# Side-chain replacements in a nanobody against an Enterococcus PqqD family protein

Target, a PqqD family protein from Enterococcus: MRLNGELAYEKLGNDLYLSLNDEIYLLDNEVSIYIFELLKTNVALSHVKEKVLIRFADSGDYSNEEKEKYITEFISDLINNQILLQDQVNQ

Starting nanobody binder, numbered sequentially: QVQLVQSGGGLVQAGGSLRLSCAASVRSLSMYTTGWYRQAPGKQRELVADIDPFSSTNYADSGKGRFTISRDNAKNTVYLQMNRLKPEDTAVYYCHARPGIRSGNEAWGQGTQVTVSS

The two are predicted to dock like this:
């Protein structure tokens, strides 16, 4: 998985603004911003899950299943908005 | 869409305490940044506190050290404990929930009056 090459982004204070296809998106929580930072390199979903679960292991209010659901839904949203691109095998 | 129902406001003497509750009936609040804003007469709505997914918290300076935000996942509810209340805390308090990537609608509770008498 890799970020769309047309994506622009800028951190303003504690918020991360994304711009793509004349749309503006905001990431304003620590988990979402951390996931985005991992995605700046070409990474697999399993690596993102592993890193997030380690980084936020002390979040006792959340089961690992709840954390993985959040990660999966957040990644899905990025793909649906074309912010994140999946690697595909071309014929 | 998340629907938010608030409870716990009222009238209290200065120095007293109140606990505000914000419950969702449709979606899990654990997927949202949830918190409170307040609005006093003639003033703009301002952040009081919020809690991110995975339990990060943020407090405005006006309530820091007196207010505590917490979550009960079993009840799908977020709480604001307000201690050592002052007359300047008098306002309508609104629960607020927003998703991890903000390209959709925010959700607001109906509002609850908090009145602190001297």
């Amino acid at each position: 998985m890799r970020l769309n090459g047309e994506l622009a982004y800028e951190k303003l204070g504690n918020d991360l603004y994304l711009s793509l296809n004349d749309e503006i998106y905001l990431l304003d929580n620590e988990v979402s911003i951390y996931i985005f930072e991992l995605l700046k390199t070409n990474v697999a979903l399993s690596h993102v899950k592993e890193k997030v679960l380690i980084r936020f292991a002390d979040s006792g209010d959340y089961s690992n299943e709840e954390k993985e659901k959040y990660i999966t839904e957040f990644i899905s949203d990025l793909i649906n908005n074309q912010i994140l691109l999946q690697d595909q095998v071309n014929q | 869409q998340v629907q938010l129902v608030q409870s716990g406001g009222g009238l209290v003497q200065a120095g007293g305490s109140l606990r505000l509750s914000c419950a969702a009936s449709v979606r899990s609040l654990s997927m949202y940044t949830t918190g409170w804003y307040r609005q006093a007469p003639g003033k703009q709505r301002e952040l009081v506190a919020d809690i991110d997914p995975f339990s990060s918290t943020n407090y405005a300076d006006s309530g820091k050290g007196r207010f505590t935000i917490s979550r009960d996942n079993a009840k799908n509810t977020v709480y604001l404990q307000m201690n050592r209340l002052k007359p300047e805390d008098t306002a309508v308090y609104y629960c607020h929930a927003r998703p991890g990537i903000r390209s959709g609608n925010e959700a607001w509770g109906q509002g609850t009056q908090v009145t602190v008498s001297s």

None of these binders has been made or assayed; all structures and binding effects are predictions.

1. Phe54Trp/Ser103Asp ranks far below the starting baseline in predicted binding. Originally, binder Phe54 in CDR2 nestles among target Val31, Phe56, Tyr62, Lys67 and Tyr70, while Ser103 in CDR3 touches target Tyr25. The mutant has no reliable pose, so crowding by the larger ring and repulsion from nearby target acids are only possibilities.

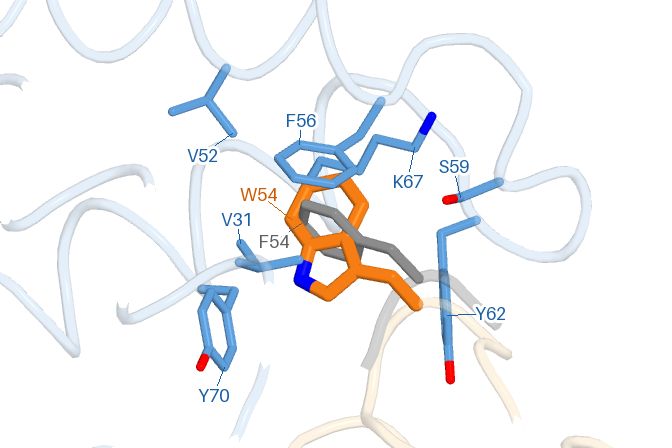
Phe54Trp near target Val31, Phe56 and Tyr70, with the old side chain gray, the new one orange and target residues blue. Throughout, dashed lines are the polar contacts of just the one model drawn; only those that persist from model to model count as bonds in the text.

2. If Gly100Ser/Ser103Arg is introduced, binding is predicted to improve greatly. In CDR3, Gly100 only grazes the target, whereas serine hydrogen-bonds to target Asn29 and Tyr70 and contacts Phe74. Arg103 still lies against target Tyr25, adding a salt bridge to Glu23 and a hydrogen bond to Asn81. Both plausibly help by pairing with available polar groups, and this mutant becomes the baseline.

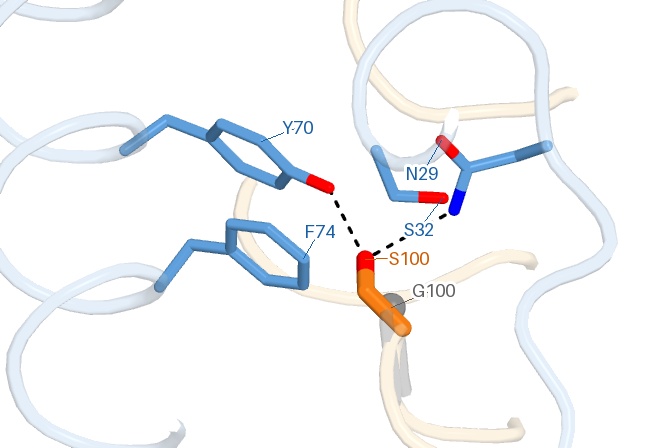
Gly100Ser with target Asn29, Tyr70 and Phe74.

3. Relative to the baseline, Ser28Asn/Ser30Arg greatly weakens the modelled association. In CDR1, position 28 goes from no stable contact to brushing target Glu73. Arg30 still touches target Tyr62 but lacks the backbone hydrogen bond of Ser30. The hydrogen bonds from binder Ser100 to target Asn29 and binder Arg103 to target Asn81 also disappear, suggesting a wider disturbance.

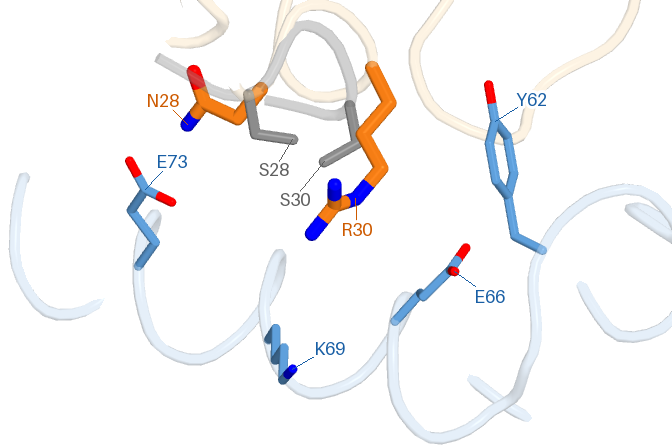
Ser28Asn/Ser30Arg with target Tyr62 and Glu73.

4. For Arg98Lys/Arg102Glu, the computed strength of binding falls. Both CDR3 arginines form salt bridges with target Asp28, and Lys98 preserves its bridge. Glu102 keeps the backbone hydrogen bond to target Leu26 but brings negative charge close to Asp28, the likelier source of the loss.

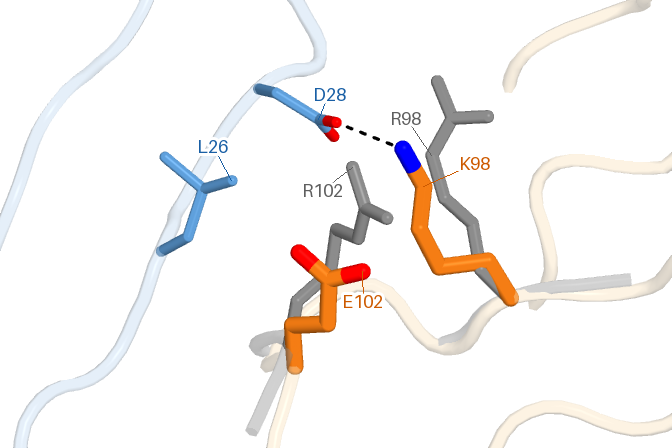
Arg98Lys/Arg102Glu with target Leu26 and Asp28.

5. For predicted binding, Ile51Asn/Phe54Trp is strongly detrimental. CDR2 position 51 makes little contact with either side chain. Trp54 reaches target Leu53 and Ile71 but loses the packing with Tyr62 and the backbone hydrogen bond to Ser59. Binder Ser30 also leaves target Tyr62, so the larger ring may fit only by displacing the surrounding loops.

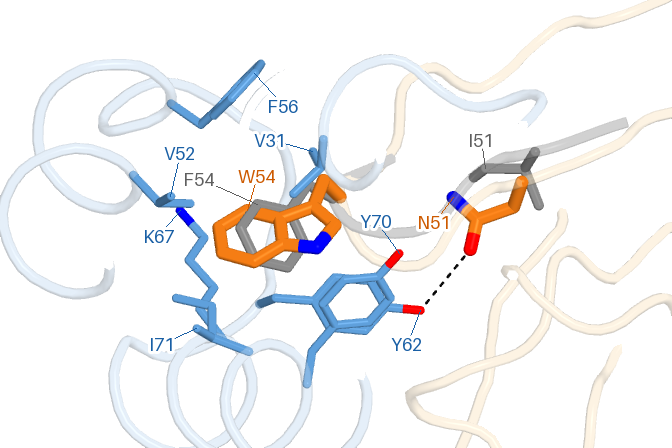
Ile51Asn/Phe54Trp with target Val31, Phe56, Tyr62 and Ile71.

6. With Asp52Asn/Ser55Gly, modelled binding deteriorates sharply. In CDR2, Asn52 gives up the contact of Asp52 with target Asn29, and Gly55 lacks the hydroxyl that bonded to target Asp61. Binder Ser30 and Phe54 also lose their backbone hydrogen bonds to the target. These small polar side chains may help position the loop.

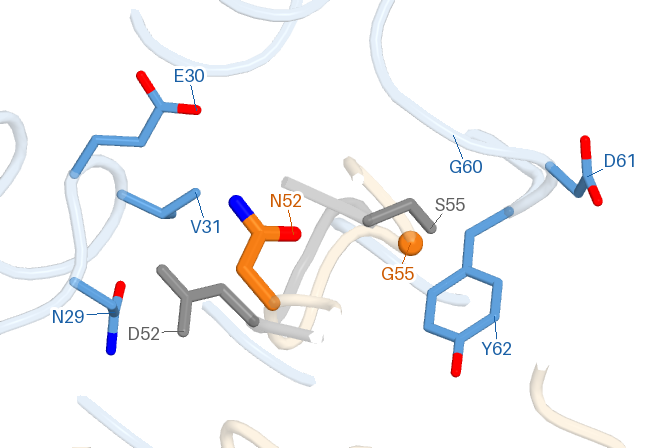
Asp52Asn/Ser55Gly with target Asn29, Asp61 and Tyr62.

7. Phe54Tyr/Ser100Asp ranks far below the baseline in computed binding, and no dependable pose emerges. Tyrosine adds a hydroxyl to a ring in largely hydrophobic surroundings. Aspartate puts a charge where binder Ser100 bonded to target Asn29 and Tyr70, beside Phe74. Either could be costly to bury.

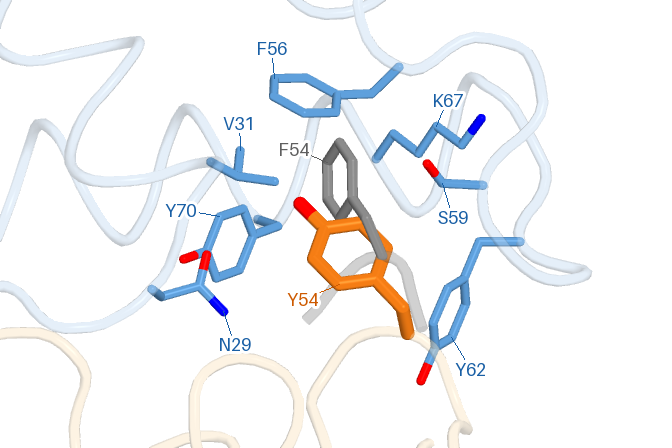
Phe54Tyr with target Val31, Phe56, Tyr62 and Tyr70.

8. If Phe54Trp/Arg98Lys is introduced, binding is expected to weaken greatly. The placement of the binder becomes uncertain. Since Lys98 could still pair with target Asp28 in mutant 4, suspicion falls on tryptophan in the phenylalanine pocket, though it is never tested alone.

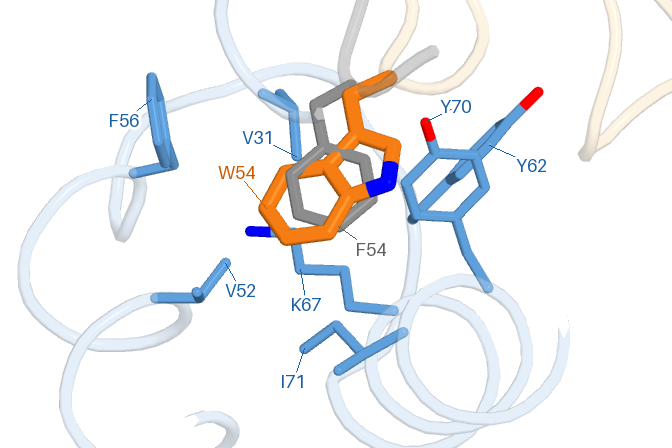
Phe54Trp with target Val31, Val52, Phe56 and Tyr70.

9. Relative to the baseline, Met31Val/Ser55Leu greatly weakens the predicted association. In CDR1, Val31 keeps the methionine's contacts with target Tyr70 and Glu73 and adds Phe74. Leu55 trades the hydrogen bond to target Asp61 for packing against Val31 and Phe56 and a backbone bond to Gly60. Binder Ser30 loses target Tyr62, and new hydrogen bonds elsewhere apparently fail to compensate for the rearrangement.

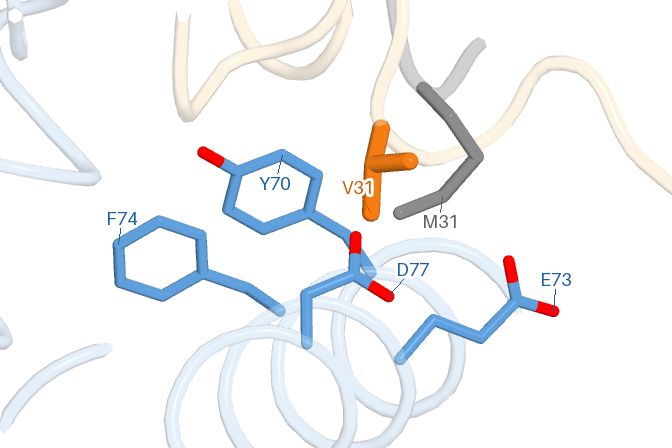
Met31Val with target Tyr70, Glu73 and Phe74.

10. For Pro53Asn/Ser100Glu, predicted binding strength drops steeply, with no trustworthy pose. Binder Pro53 normally rests against target Asn29 and Tyr70, the same residues that Ser100 hydrogen-bonds. Asparagine may loosen CDR2, while glutamate may be too long and too charged for this shared site.

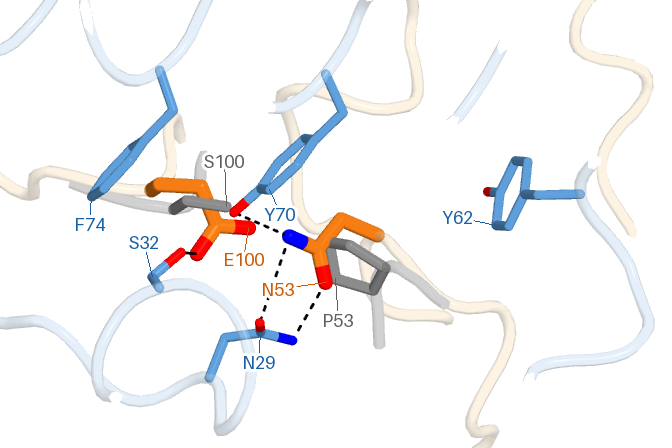
Pro53Asn/Ser100Glu with target Asn29, Tyr70 and Phe74.

11. For computed binding, Met31Lys/Pro53Ala is highly unfavorable. Both original side chains lie against target Tyr70; lysine introduces a charge there, and alanine removes the rigid proline ring. The model settles on no clear pose, leaving their separate effects unknown.

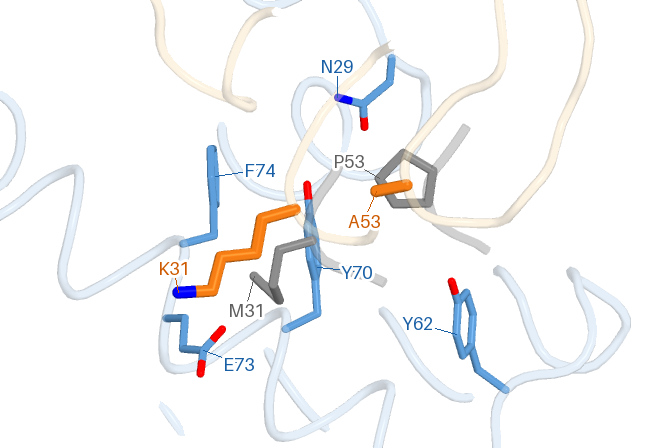
Met31Lys/Pro53Ala with target Asn29, Tyr70 and Glu73.

12. With Met31Phe/Arg102Ile, predicted binding worsens greatly. Phe31 retains target Tyr70 and Glu73 and adds Lys69. Ile102 lies against target Tyr25 and Leu78, without the arginine's salt bridge to Asp28 or backbone bond to Leu26. Binder Ser100 also loses target Asn29 and Phe74, suggesting that CDR3 slips without its anchor.

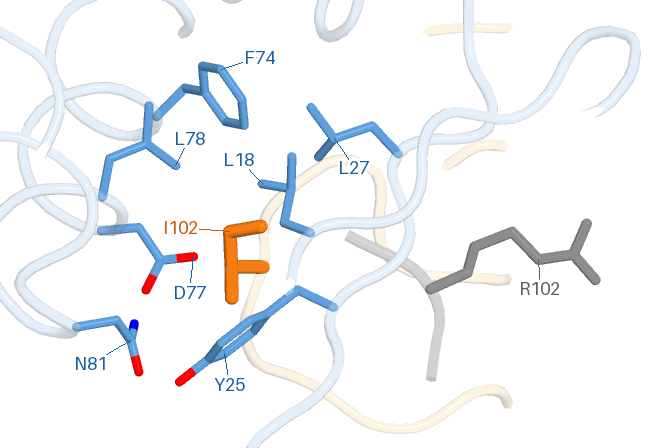
Arg102Ile with target Tyr25, Leu27 and Leu78, the old binder laid onto the new pose.

13. Phe54Leu/Ile101Val places far below the baseline in modelled binding and yields no credible pose. In CDR3, Ile101 normally covers target Tyr25, Leu27, Phe74, Asp77 and Leu78. Both replacements are smaller and may underfill the two main hydrophobic sites at once.

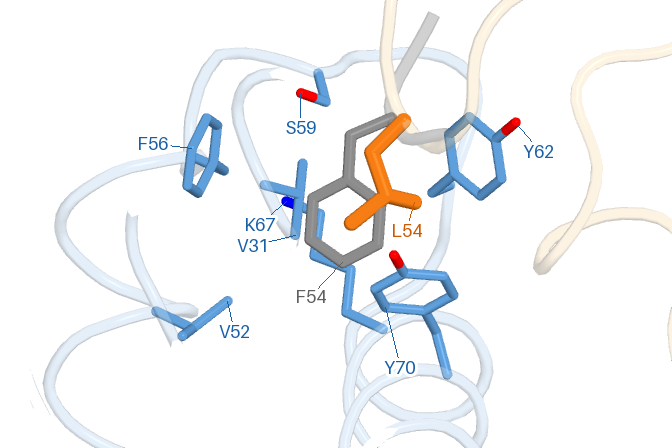
Phe54Leu with target Val31, Val52, Phe56 and Tyr70.

14. If Pro53Ala/Arg103Glu is introduced, binding is predicted to weaken severely. No pose is well supported. Besides the loss of proline, the charge that paired with target Glu23 is reversed. Repulsion would fit this result and that of binder Asp103 in mutant 1, although neither acid is tested alone.

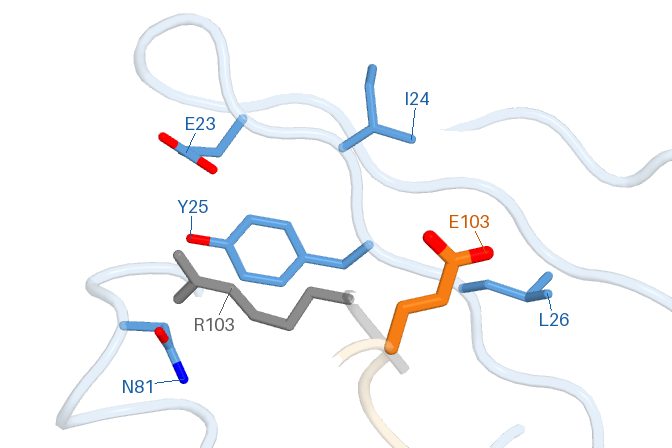
Arg103Glu with target Glu23, Tyr25 and Asn81, the variant laid onto the earlier design's pose.

15. Relative to the baseline, Pro53Ile/Phe54Ile greatly weakens the computed association and leaves the pose unresolved. Two branched side chains replace the rings that flanked target Tyr70. Both are hydrophobic, which suggests that shape or loop geometry also matters here.

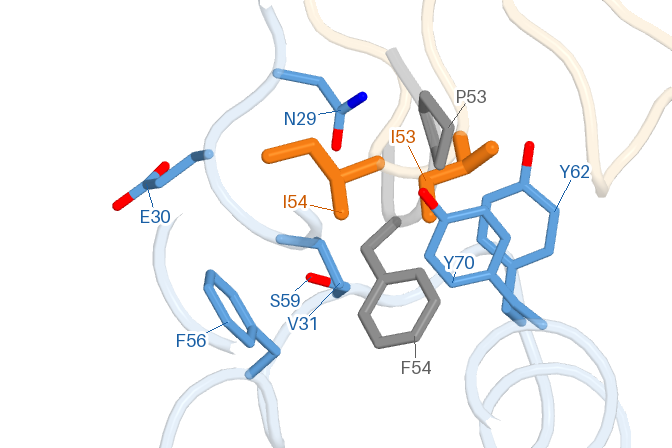
Pro53Ile/Phe54Ile with target Asn29, Val31, Phe56 and Tyr70.

16. For Met31Leu/Ser55Ala, the expected strength of binding shrinks greatly. Leu31 preserves the contacts with target Tyr70 and Glu73. Ala55 touches target Tyr62 but cannot hydrogen-bond to Asp61, and binder Ser30 and Asp52 lose their target contacts. As in mutants 6 and 9, removing the Ser55 hydroxyl coincides with Ser30 leaving target Tyr62.

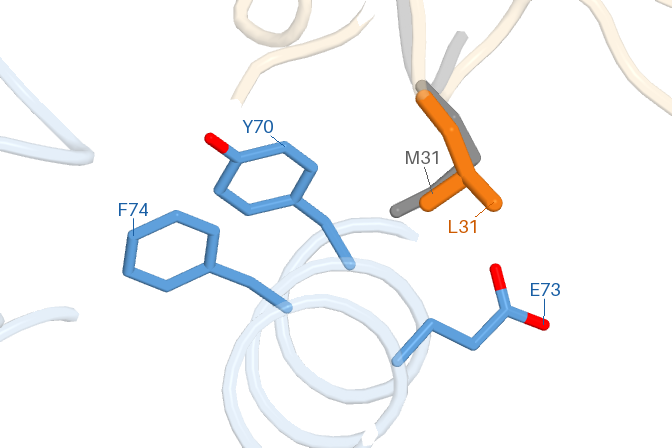
Met31Leu with target Tyr70, Glu73 and Phe74.

17. For predicted binding, Met31Leu/Ile101Leu is beneficial. Leu31 adds target Lys69 to Tyr70 and Glu73. Leu101 gives up target Phe74 but reaches Asn81 and Ile83, perhaps fitting the patch better. Binder Arg103 loses its hydrogen bond to target Asn81 and gains a salt bridge to Asp77. The two leucines' contributions cannot be separated, but the tolerance of Leu31 here points to Ser55Ala as the liability in mutant 16. Both replacements are kept.

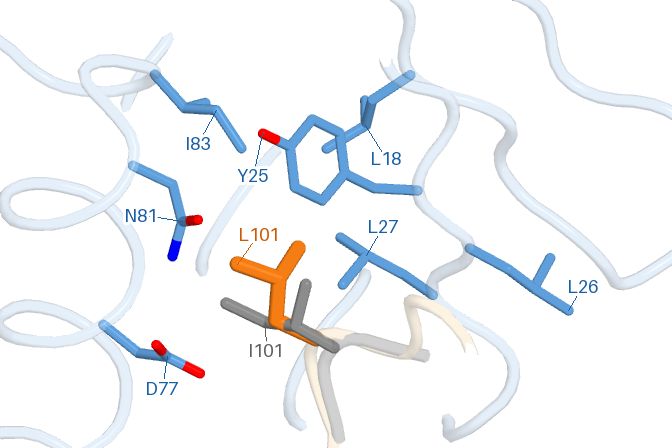
Ile101Leu with target Tyr25, Leu27, Asn81 and Ile83.

The best design carries Met31Leu/Gly100Ser/Ile101Leu/Ser103Arg and ranks far above the start in predicted binding, with a confidently modelled interface.

Final binder: QVQLVQSGGGLVQAGGSLRLSCAASVRSLSLYTTGWYRQAPGKQRELVADIDPFSSTNYADSGKGRFTISRDNAKNTVYLQMNRLKPEDTAVYYCHARPSLRRGNEAWGQGTQVTVSS

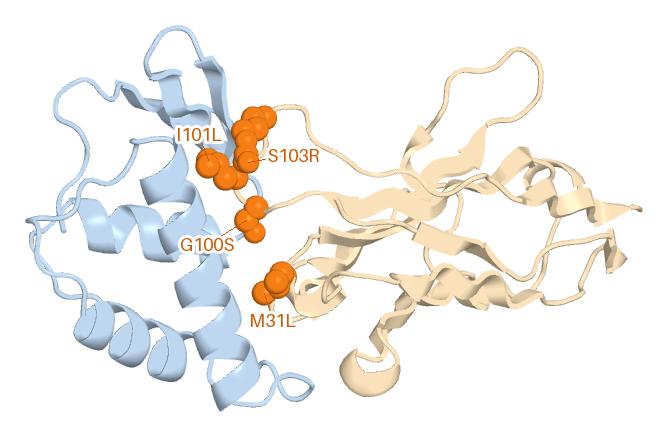
The final complex, with the target pale blue, the binder pale orange and side chains that differ from the start as orange spheres.

Because all replacements come in pairs, preferences at single positions are inferences. The predictions favor two hydrophobic anchors: binder Phe54 among target Val31, Val52, Phe56, Tyr62 and Tyr70, and binder Leu101 against target Tyr25, Leu27, Leu78 and Ile83. Around target Tyr70, they favor leucine at binder position 31 and proline at 53.

Small polar side chains are preferred at binder positions 30, 52, 55 and 100, where Ser30 meets target Tyr62, Asp52 meets Asn29, Ser55 bonds to Asp61, and Ser100 bonds to Asn29 and Tyr70. CDR3 is best positively charged, with Arg98 and Arg102 facing target Asp28, Arg103 near Glu23 or Asp77, and the backbone at 102 paired with target Leu26.

The predictions argue against acids at binder positions 100, 102 and 103, against removing the Ser55 hydroxyl, and against every replacement tried for Pro53 or Phe54.